# Fitting a minibinder to a TPM domain

A methionine, flexible and oily, sits on one of the β-strands of our binding site. It belongs to a TPM domain-containing protein, the target of a 91-residue minibinder. Every structure and outcome here is computed rather than measured, resting on a model's assessment of the interface.

Target sequence: MCNEKIDQLVDEIIEAHDRAGFNSIFMVCPDAFGITESELKEAVEQVESVLRTDNSGDEIFSALTACDGGGVFTLSLVNANTILTI

Starting binder: KEIKIDRKELIRTVIALLQYLLNGKISDKKAIKAKAKEELLKAVGEDAEVNEDVEEFVDYLVDQLVEAAERVIKARKNKDPHIIFFPLFLQ

Co-folded model of the target and the binder:
């Protein structure tokens, strides 16, 4: 039923990730997207799987954290093997 | 400007600050920015000496963090369906 919404969210996160890179933080309001928390978690797991495939041999993690009583979620896509430079 | 910083601790601190801002109320930006700067410098200082470059980086993060939180609050209030991202580093 909601697979199309999940696929769309996955595509949007991957597109944002392609622009921002790892170690960026994304914020999403699931009710504004018309999805549940469970659907958001499923989309994040799919993004994680794609990134692991594309970055074989790296430690890839996602961190999804509820804020504002579950009205906002923060998503971080982490590659532990990249070095931060400033 | 190659400074090695533990990304997990920095990201965890940023997420905790976002949770604080989004769960509380942004009522005093100066106080909020001062608190955020203190926490971020503490997190960065575990791995690197705090110098002018690190302090400038943290000032950048603080400004971006508060702006991102404000954008999310506004987007949620308006039911605006979009993803707001907060890049921690210039690409």
């Amino acid at each position: 039923m909601c697979n199309e919404k999940i696929d769309q969210l996955v595509d949007e996160i991957i597109e944002a990730h392609d622009r921002a890179g790892f170690n960026s933080i994304f914020m999403v309001c699931p009710d504004a997207f018309g999805i549940t928390e469970s659907e958001l978690k499923e989309a994040v797991e799919q993004v994680e799987s794609v990134l692991r495939t594309d970055n074989s041999g790296d430690e890839i993690f996602s961190a999804l954290t509820a804020c504002d009583g579950g009205g906002v979620f923060t998503l971080s896509l982490v590659n532990a093997n990249t070095i931060l430079t400033i | 400007k190659e400074i090695k910083i533990d990304r997990k601790e920095l990201i965890r601190t940023v997420i905790a600050l976002l949770q604080y801002l989004l769960n509380g109320k942004i009522s005093d930006k100066k106080a909020i920015k001062a608190k955020a700067k203190e926490e971020l410098l503490k997190a960065v200082g575990e791995d690197a000496e705090v110098n002018e470059d690190v302090e400038e980086f943290v000032d950048y993060l603080v400004d971006q963090l508060v702006e991102a939180a404000e954008r999310v609050i506004k987007a949620r209030k308006n039911k605006d369906p979009h993803i707001i991202f907060f890049p921690l580093f210039l690409q």

Each variant is built on and compared with the reference, the best design so far. Residues belong to the binder unless marked as the target's.

## Variant 1

R76, in helix 3, forms a salt bridge and a backbone hydrogen bond with target D68 and rests on target C29 and G71. Loop residue D80 grazes target A32. Do R76->N and D80->M compromise predicted binding?

Result: Yes, they do. The model finds no reliable pose. Asparagine lacks arginine's reach and charge, which may explain the loss, though D80 changes too.

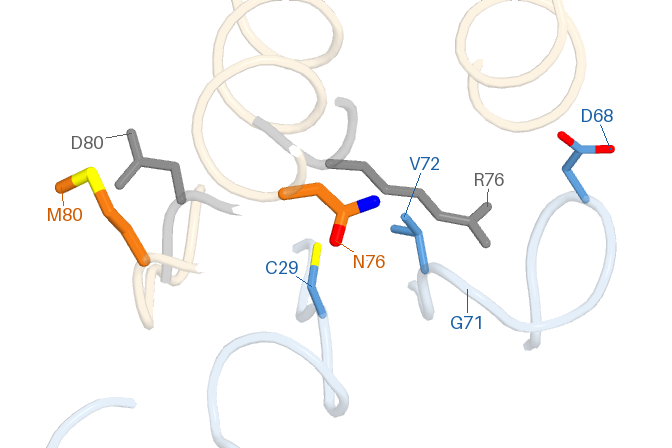
R76->N and D80->M near target C29, D68, G71 and V72, with old side chains gray, new ones orange and target residues blue. Throughout, dashed lines are the polar contacts of just the one model drawn; the text follows the consensus of the predictions, so the two can differ.

## Variant 2

E2 lies against target T85, and L88 against target N23. F86, in strand 2, pairs its backbone with target I25 and packs against it. Is a colleague right to expect poorer binding from E2->L, F86->H and L88->Q?

Result: Yes, predicted binding is weaker, and placement is uncertain. Two hydrophobic contacts become polar, a plausible cost.

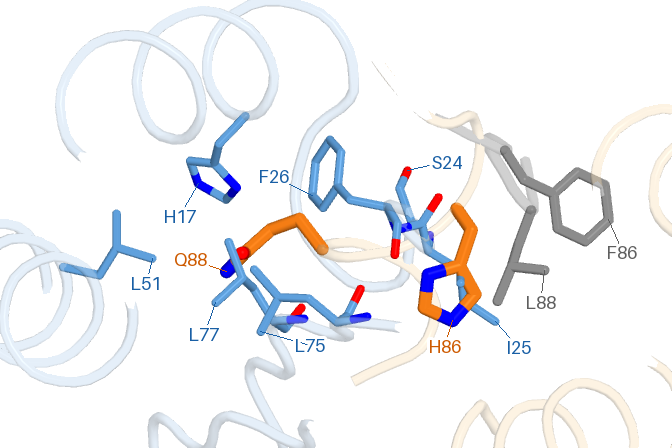
F86->H and L88->Q, laid onto the earlier design's pose, near target S24, I25 and F26.

## Variant 3

K4, in strand 1, touches target I83, while L18, in helix 1, meets the methionine, target M27. Would K4->M with L18->Y change predicted binding?

Result: Yes, it weakens, with no dependable pose. Tyrosine may fit poorly beside the methionine, but neither substitution is tested alone.

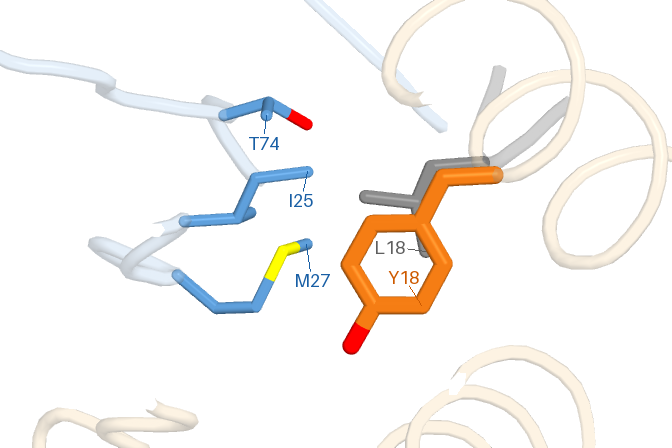
L18->Y beside target I25, M27 and T74.

## Variant 4

I5, in strand 1, packs against target L84, and V54, in helix 3, brushes target I86. Can we order I5->L with V54->A without expecting to lose binding?

Result: Yes, predicted binding holds about steady. L5 reaches target L84 and I86, while A54 makes no lasting contact. Both remain hydrophobic, which probably makes the exchange tolerable. The starting design stays the reference.

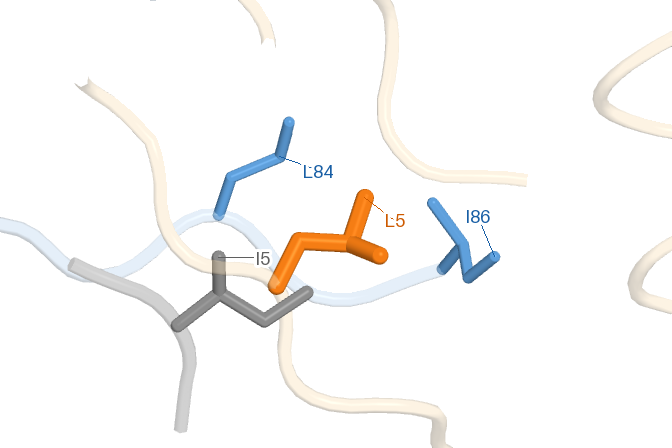
I5->L beside target L84 and I86.

## Variant 5

L18 contacts target M27, D53 skims target I86, and R76 bridges to target D68. Do L18->A, D53->Y and R76->F compromise modelled binding?

Result: Yes, and the model cannot settle on a pose. Losing leucine's bulk or arginine's charge could each account for it.

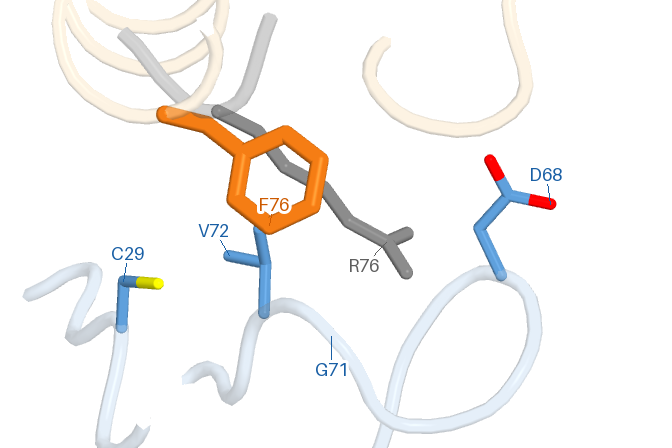
R76->F near target C29, D68, G71 and V72.

## Variant 6

R7, in helix 1, hydrogen-bonds to target T82 and leans on target T82 and L84. Loop residue F89 touches target N23 and L84. Is our colleague right that R7->K with F89->L should bind more poorly?

Result: No, it is predicted to bind more strongly, and becomes the reference. K7 hydrogen-bonds to target N23 and T82 and packs against target I83 and L84, while L89 keeps target L84. I3 gains backbone pairing with target I86, though I5 loses its packing on target L84. Lysine's slimmer tip may suit these polar loops, but the credit is shared.

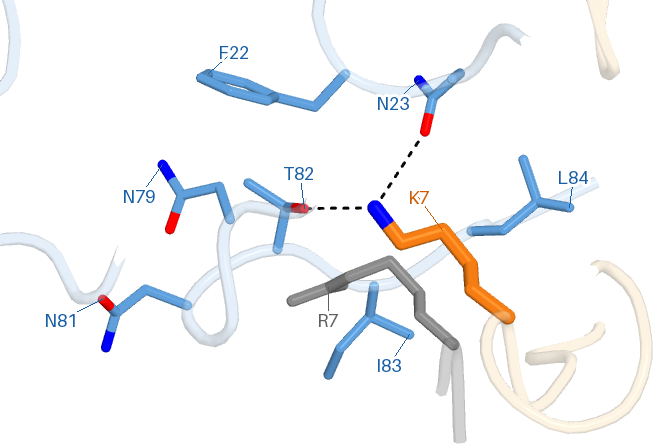
R7->K among target F22, N23, T82, I83 and L84.

## Variant 7

L10 and D80 only graze target L84 and A32, respectively. L88 packs against target N23 and pairs with its backbone. Would L10->I, D80->L and L88->M alter predicted binding?

Result: Yes, it falls sharply, leaving no trustworthy pose. The old contacts do not explain so large a loss.

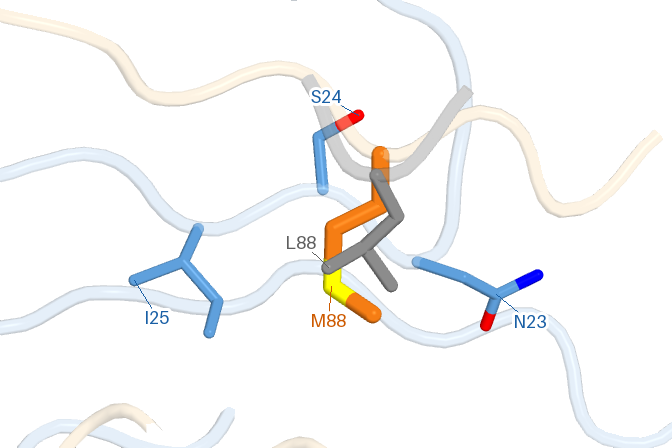
L88->M beside target N23, S24 and I25.

## Variant 8

Loop residue H82 lightly touches target E12, M27 and F33, and F86 pairs with target I25. Can we order H82->W with F86->Y and expect to keep binding?

Result: No, predicted binding drops and the pose is unresolved. Both side chains grow, so crowding along the paired strands is a possibility.

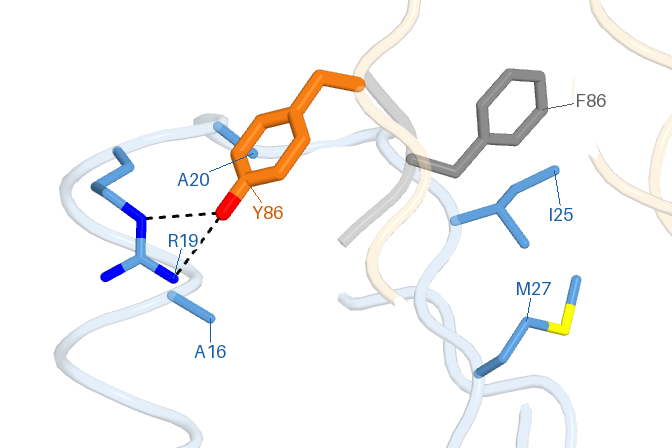
F86->Y near target A16, R19, A20, I25 and M27.

## Variant 9

K7 hydrogen-bonds to target N23 and T82, and loop residue P81 rests on target F33. Do K7->L and P81->V compromise predicted binding?

Result: Yes, they do. L7 packs against target N23, T82 and L84 without those hydrogen bonds, and V81 merely brushes target C29 and A32. L88 loses its backbone pairing. New packing elsewhere, including L18 on target T74, apparently cannot compensate.

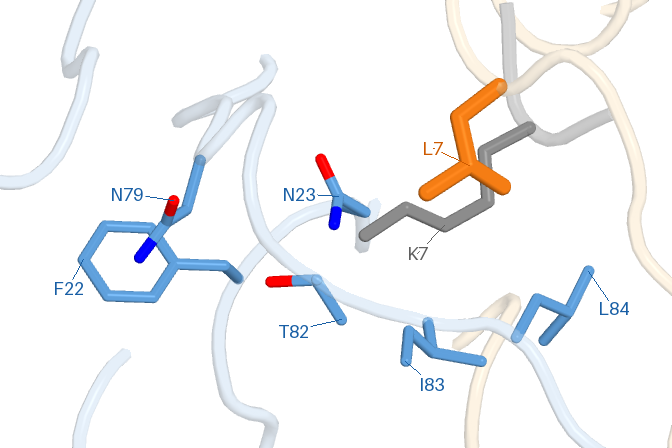
K7->L among target F22, N23, T82, I83 and L84.

## Variant 10

In helix 1, I15 touches target T65 and L22 touches target V72. Our colleague expects I15->V with L22->V to bind less well. Do you agree?

Result: Predicted binding is stronger, and this becomes the reference. V15 meets target I25 and T74, V22 meets target C67 and D68, and I11 gains target V78. Smaller hydrophobic side chains may let the helix sit more snugly on the target's sheet.

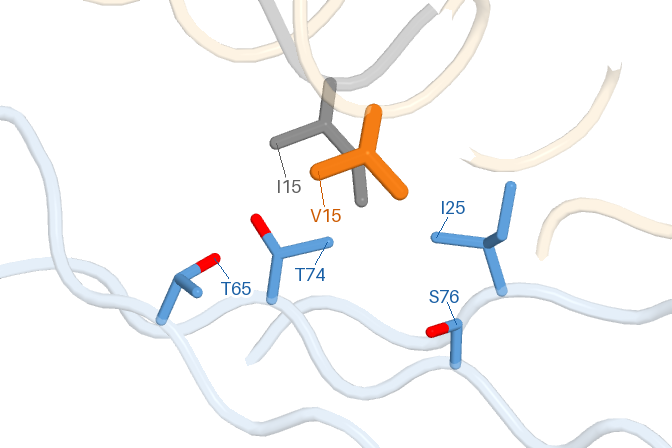
I15->V near target I25, T65, T74 and S76.

## Variant 11

Loop residue K25 forms a salt bridge with target D68. P87, in strand 2, skims target A20, N23 and S24. Would K25->L with P87->N make a difference to modelled binding?

Result: Yes, it is weaker. N87 hydrogen-bonds to the backbone of target A20, but L25 has no stable contact and V15 loses target I25. The new bond may not repay the lost salt bridge and proline's rigidity.

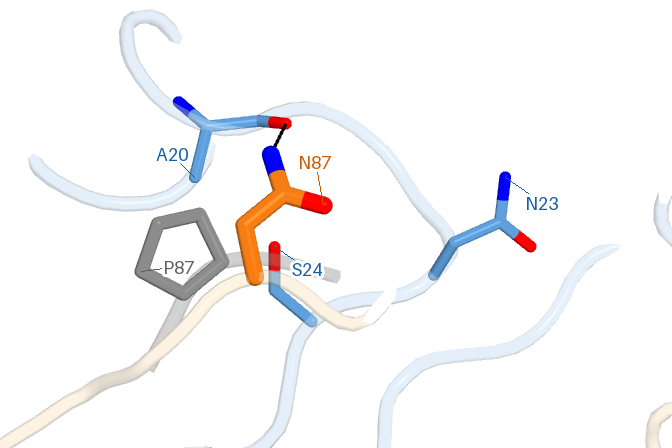
P87->N beside target A20, N23 and S24.

## Variant 12

R76 still bridges to target D68, and D80 grazes target A32. Can we order R76->L with D80->N without fearing a predicted loss?

Result: No, predicted binding drops steeply, with no credible pose. Asparagine, phenylalanine and leucine at 76 all remove the positive charge, and all accompany losses. That implicates the salt bridge, although every variant replacing D80 also loses.

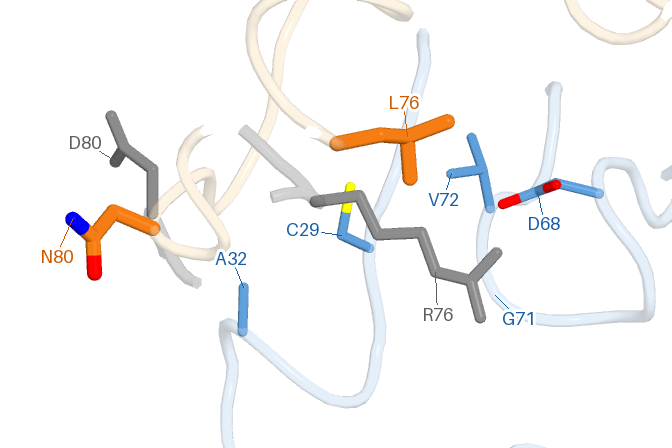
R76->L and D80->N near target C29, A32, D68, G71 and V72.

## Variant 13

In helix 3, V54 brushes target I86 and F57 packs against it. Do V54->I and F57->L compromise predicted binding?

Result: Yes, severely, and the model cannot place the binder with confidence. Covering the target's last residue may take a broad ring, or the larger I54 may disturb the binder's own packing.

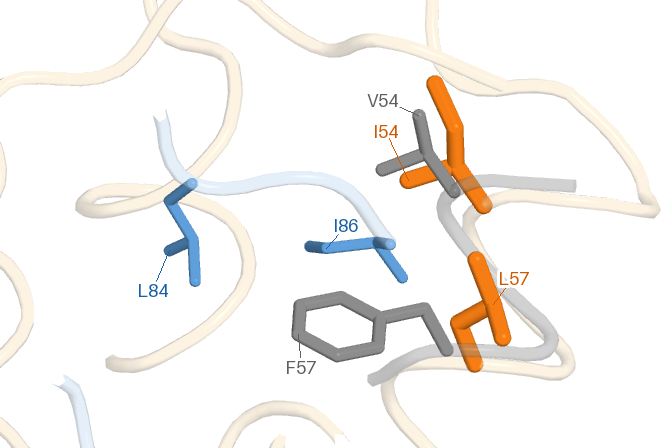
F57->L and V54->I near target L84 and I86.

## Variant 14

I5 now pairs its backbone with target L84 and packs against target L84 and I86. L18 contacts target M27, and loop residue K79 forms a salt bridge with target D31. Is our colleague right to predict poorer binding from I5->A, L18->V and K79->Y?

Result: Yes, predicted binding is much poorer, without a reliable pose. Two hydrophobic contacts shrink and a charge disappears, and any of these could contribute.

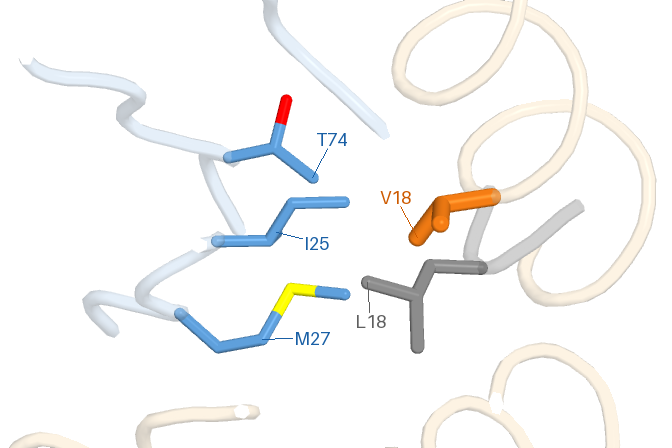
L18->V beside target I25, M27 and T74.

## Variant 15

F57 packs against target I86, and F85, in strand 2, covers target A16, A20, S24 and F26. Would F57->Y with F85->E change predicted binding?

Result: Yes, it strengthens, giving a new reference. Y57 keeps a ring on target I86. E85 still touches target S24 and F26, adding a hydrogen bond to target S24 and a salt bridge to target R19. K7 gains a bond to the backbone of target F22. The patch around E85 is partly polar, which may favor glutamate, though Y57 could also help.

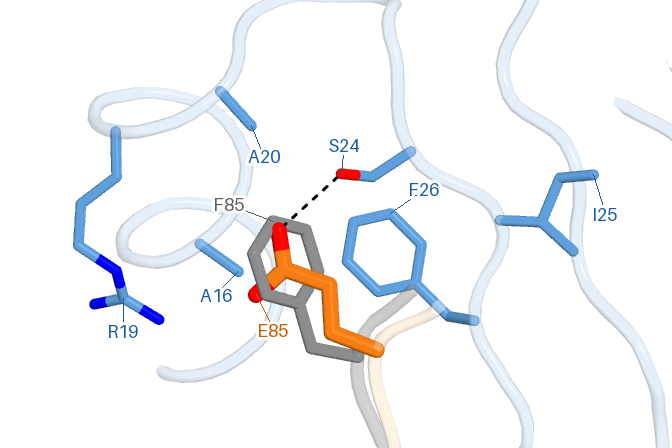
F85->E among target A16, R19, A20, S24, I25 and F26.

## Variant 16

A69, in helix 3, grazes target M27, and H82 grazes target E12 and F33. F86 pairs with and packs against target I25. Can we order A69->T, H82->V and F86->V without expecting weaker binding?

Result: Yes, binding is predicted to improve, and this becomes the reference. T69 makes no steady contact, and V82 brushes target M27 and F33. V86 keeps the pairing and touches both target I25 and M27. K7 trades its side-chain bond to target T82 for backbone pairing. Valine's compact, β-branched shape suits strands and may explain the gain, though it is not isolated.

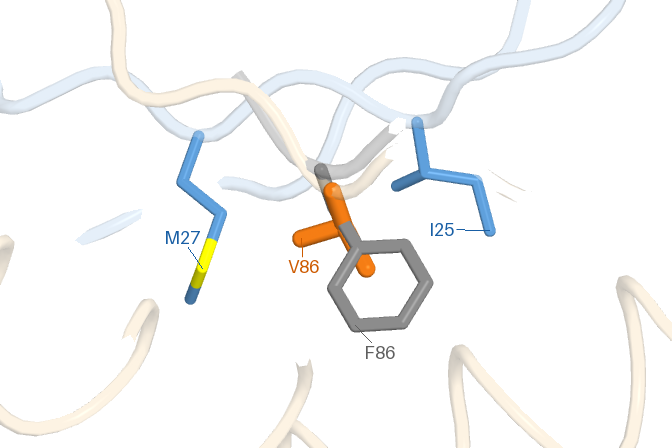
F86->V beside target I25 and M27.

## Variant 17

I5 pairs with target L84 and touches target I86, while L18 packs against target M27 and T74. Do I5->F and L18->H compromise modelled binding?

Result: Yes, greatly. F5 retains the same contacts. H18 still touches target M27 and hydrogen-bonds to target T74, but K7 loses its bond to target N23 and its pairing with target T82. Burying a polar ring may be costly. With smaller and larger replacements all accompanying losses, position 18 seems to want leucine's shape and oiliness together.

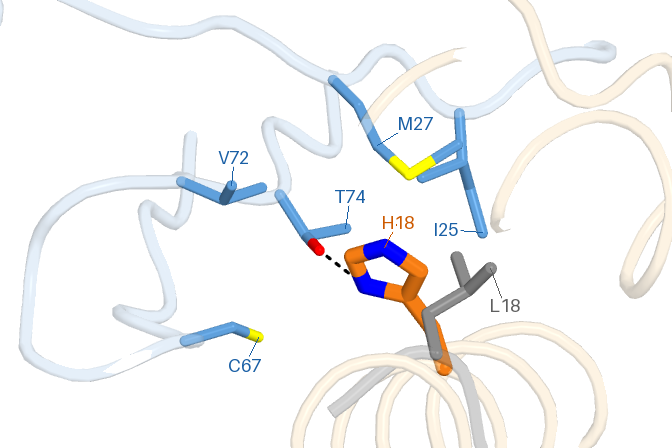
L18->H among target I25, M27, C67, V72 and T74.

## Variant 18

The binder's V72, in helix 3, packs against target M27 and target V72. In strand 2, I84 pairs with target M27, and V86 pairs with target I25 while touching both. Is our colleague right that V72->F, I84->S and V86->L should bind more poorly?

Result: Yes, predicted binding is far weaker. F72 additionally reaches target V28 and C29. S84 and L86 keep their backbone bonds, and S84 touches target M27, but L86 loses its packing and V22 loses target C67. The ring may wedge the surfaces apart, and removing two β-branched residues may destabilize the strand.

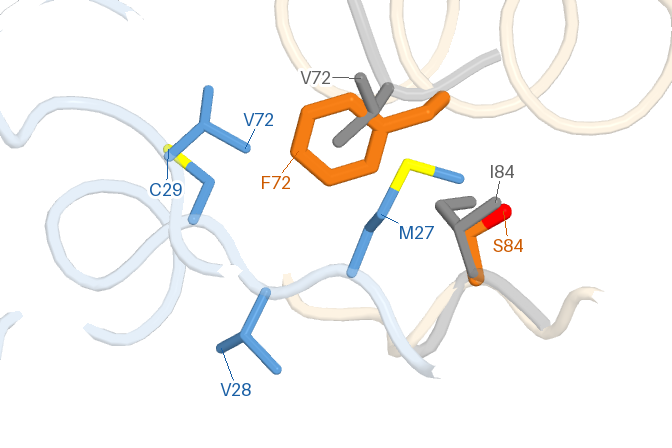
V72->F and I84->S near target M27, V28, C29 and V72.

## Variant 19

K7 bonds to target F22, N23 and T82 and packs against target T82, I83 and L84. P81 rests on target F33, and L89 on target N23 and L84. Would K7->R, P81->I and L89->M shift predicted binding?

Result: Yes, it weakens greatly. I81 and M89 keep the same partners. R7 still bonds to target F22 and T82 and gains the backbone of target N81, but loses target N23, I83 and L84. This fits a preference for lysine, although losing proline's rigidity could matter both here and in variant 9.

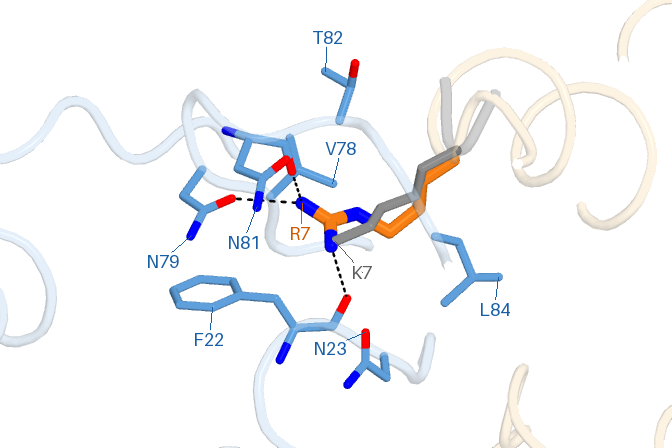
K7->R among target F22, N23, N81, T82 and L84.

## What this target wants

The best design is variant 16, predicted to bind far better than the start, with a confidently modelled interface. It carries R7->K, I15->V, L22->V, F57->Y, A69->T, H82->V, F85->E, F86->V and F89->L.

Final binder: KEIKIDKKELIRTVVALLQYLVNGKISDKKAIKAKAKEELLKAVGEDAEVNEDVEEYVDYLVDQLVEATERVIKARKNKDPVIIEVPLLLQ

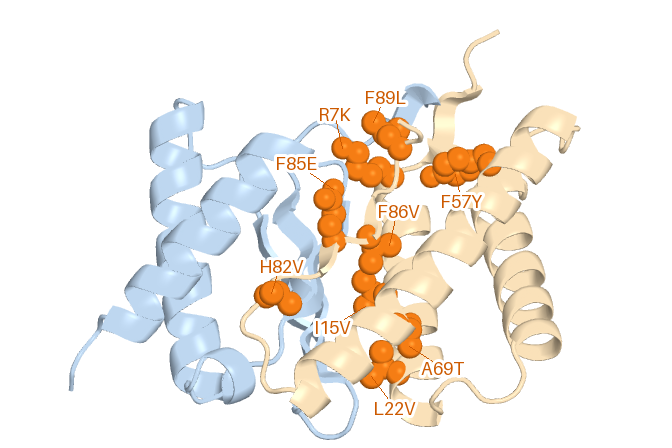
The whole final complex, with the target pale blue, the binder pale orange and side chains that differ from the start as orange spheres.

Because substitutions arrive in groups, preferences at single positions remain inferences. The predictions favor backbone pairing at two places: I3 and I5 with target I86 and L84, and I84 and V86 with target M27 and I25. Around the target's methionine and neighboring sheet, they favor modest aliphatic side chains, with leucine at 18 and valine at 15, 22, 72 and 86. An aromatic ring at 57 covers target I86, and proline at 81 rests on target F33.

At the polar margins, they favor lysine at 7 for target F22, N23 and T82, arginine at 76 for target D68, and glutamate at 85 for target S24. Glutamate's bridge to target R19 is less certain, as it does not persist in the final model.

The predictions disfavor resizing L18, introducing bulky or polar rings beside target I25 and M27, and removing the positive charges facing target D68.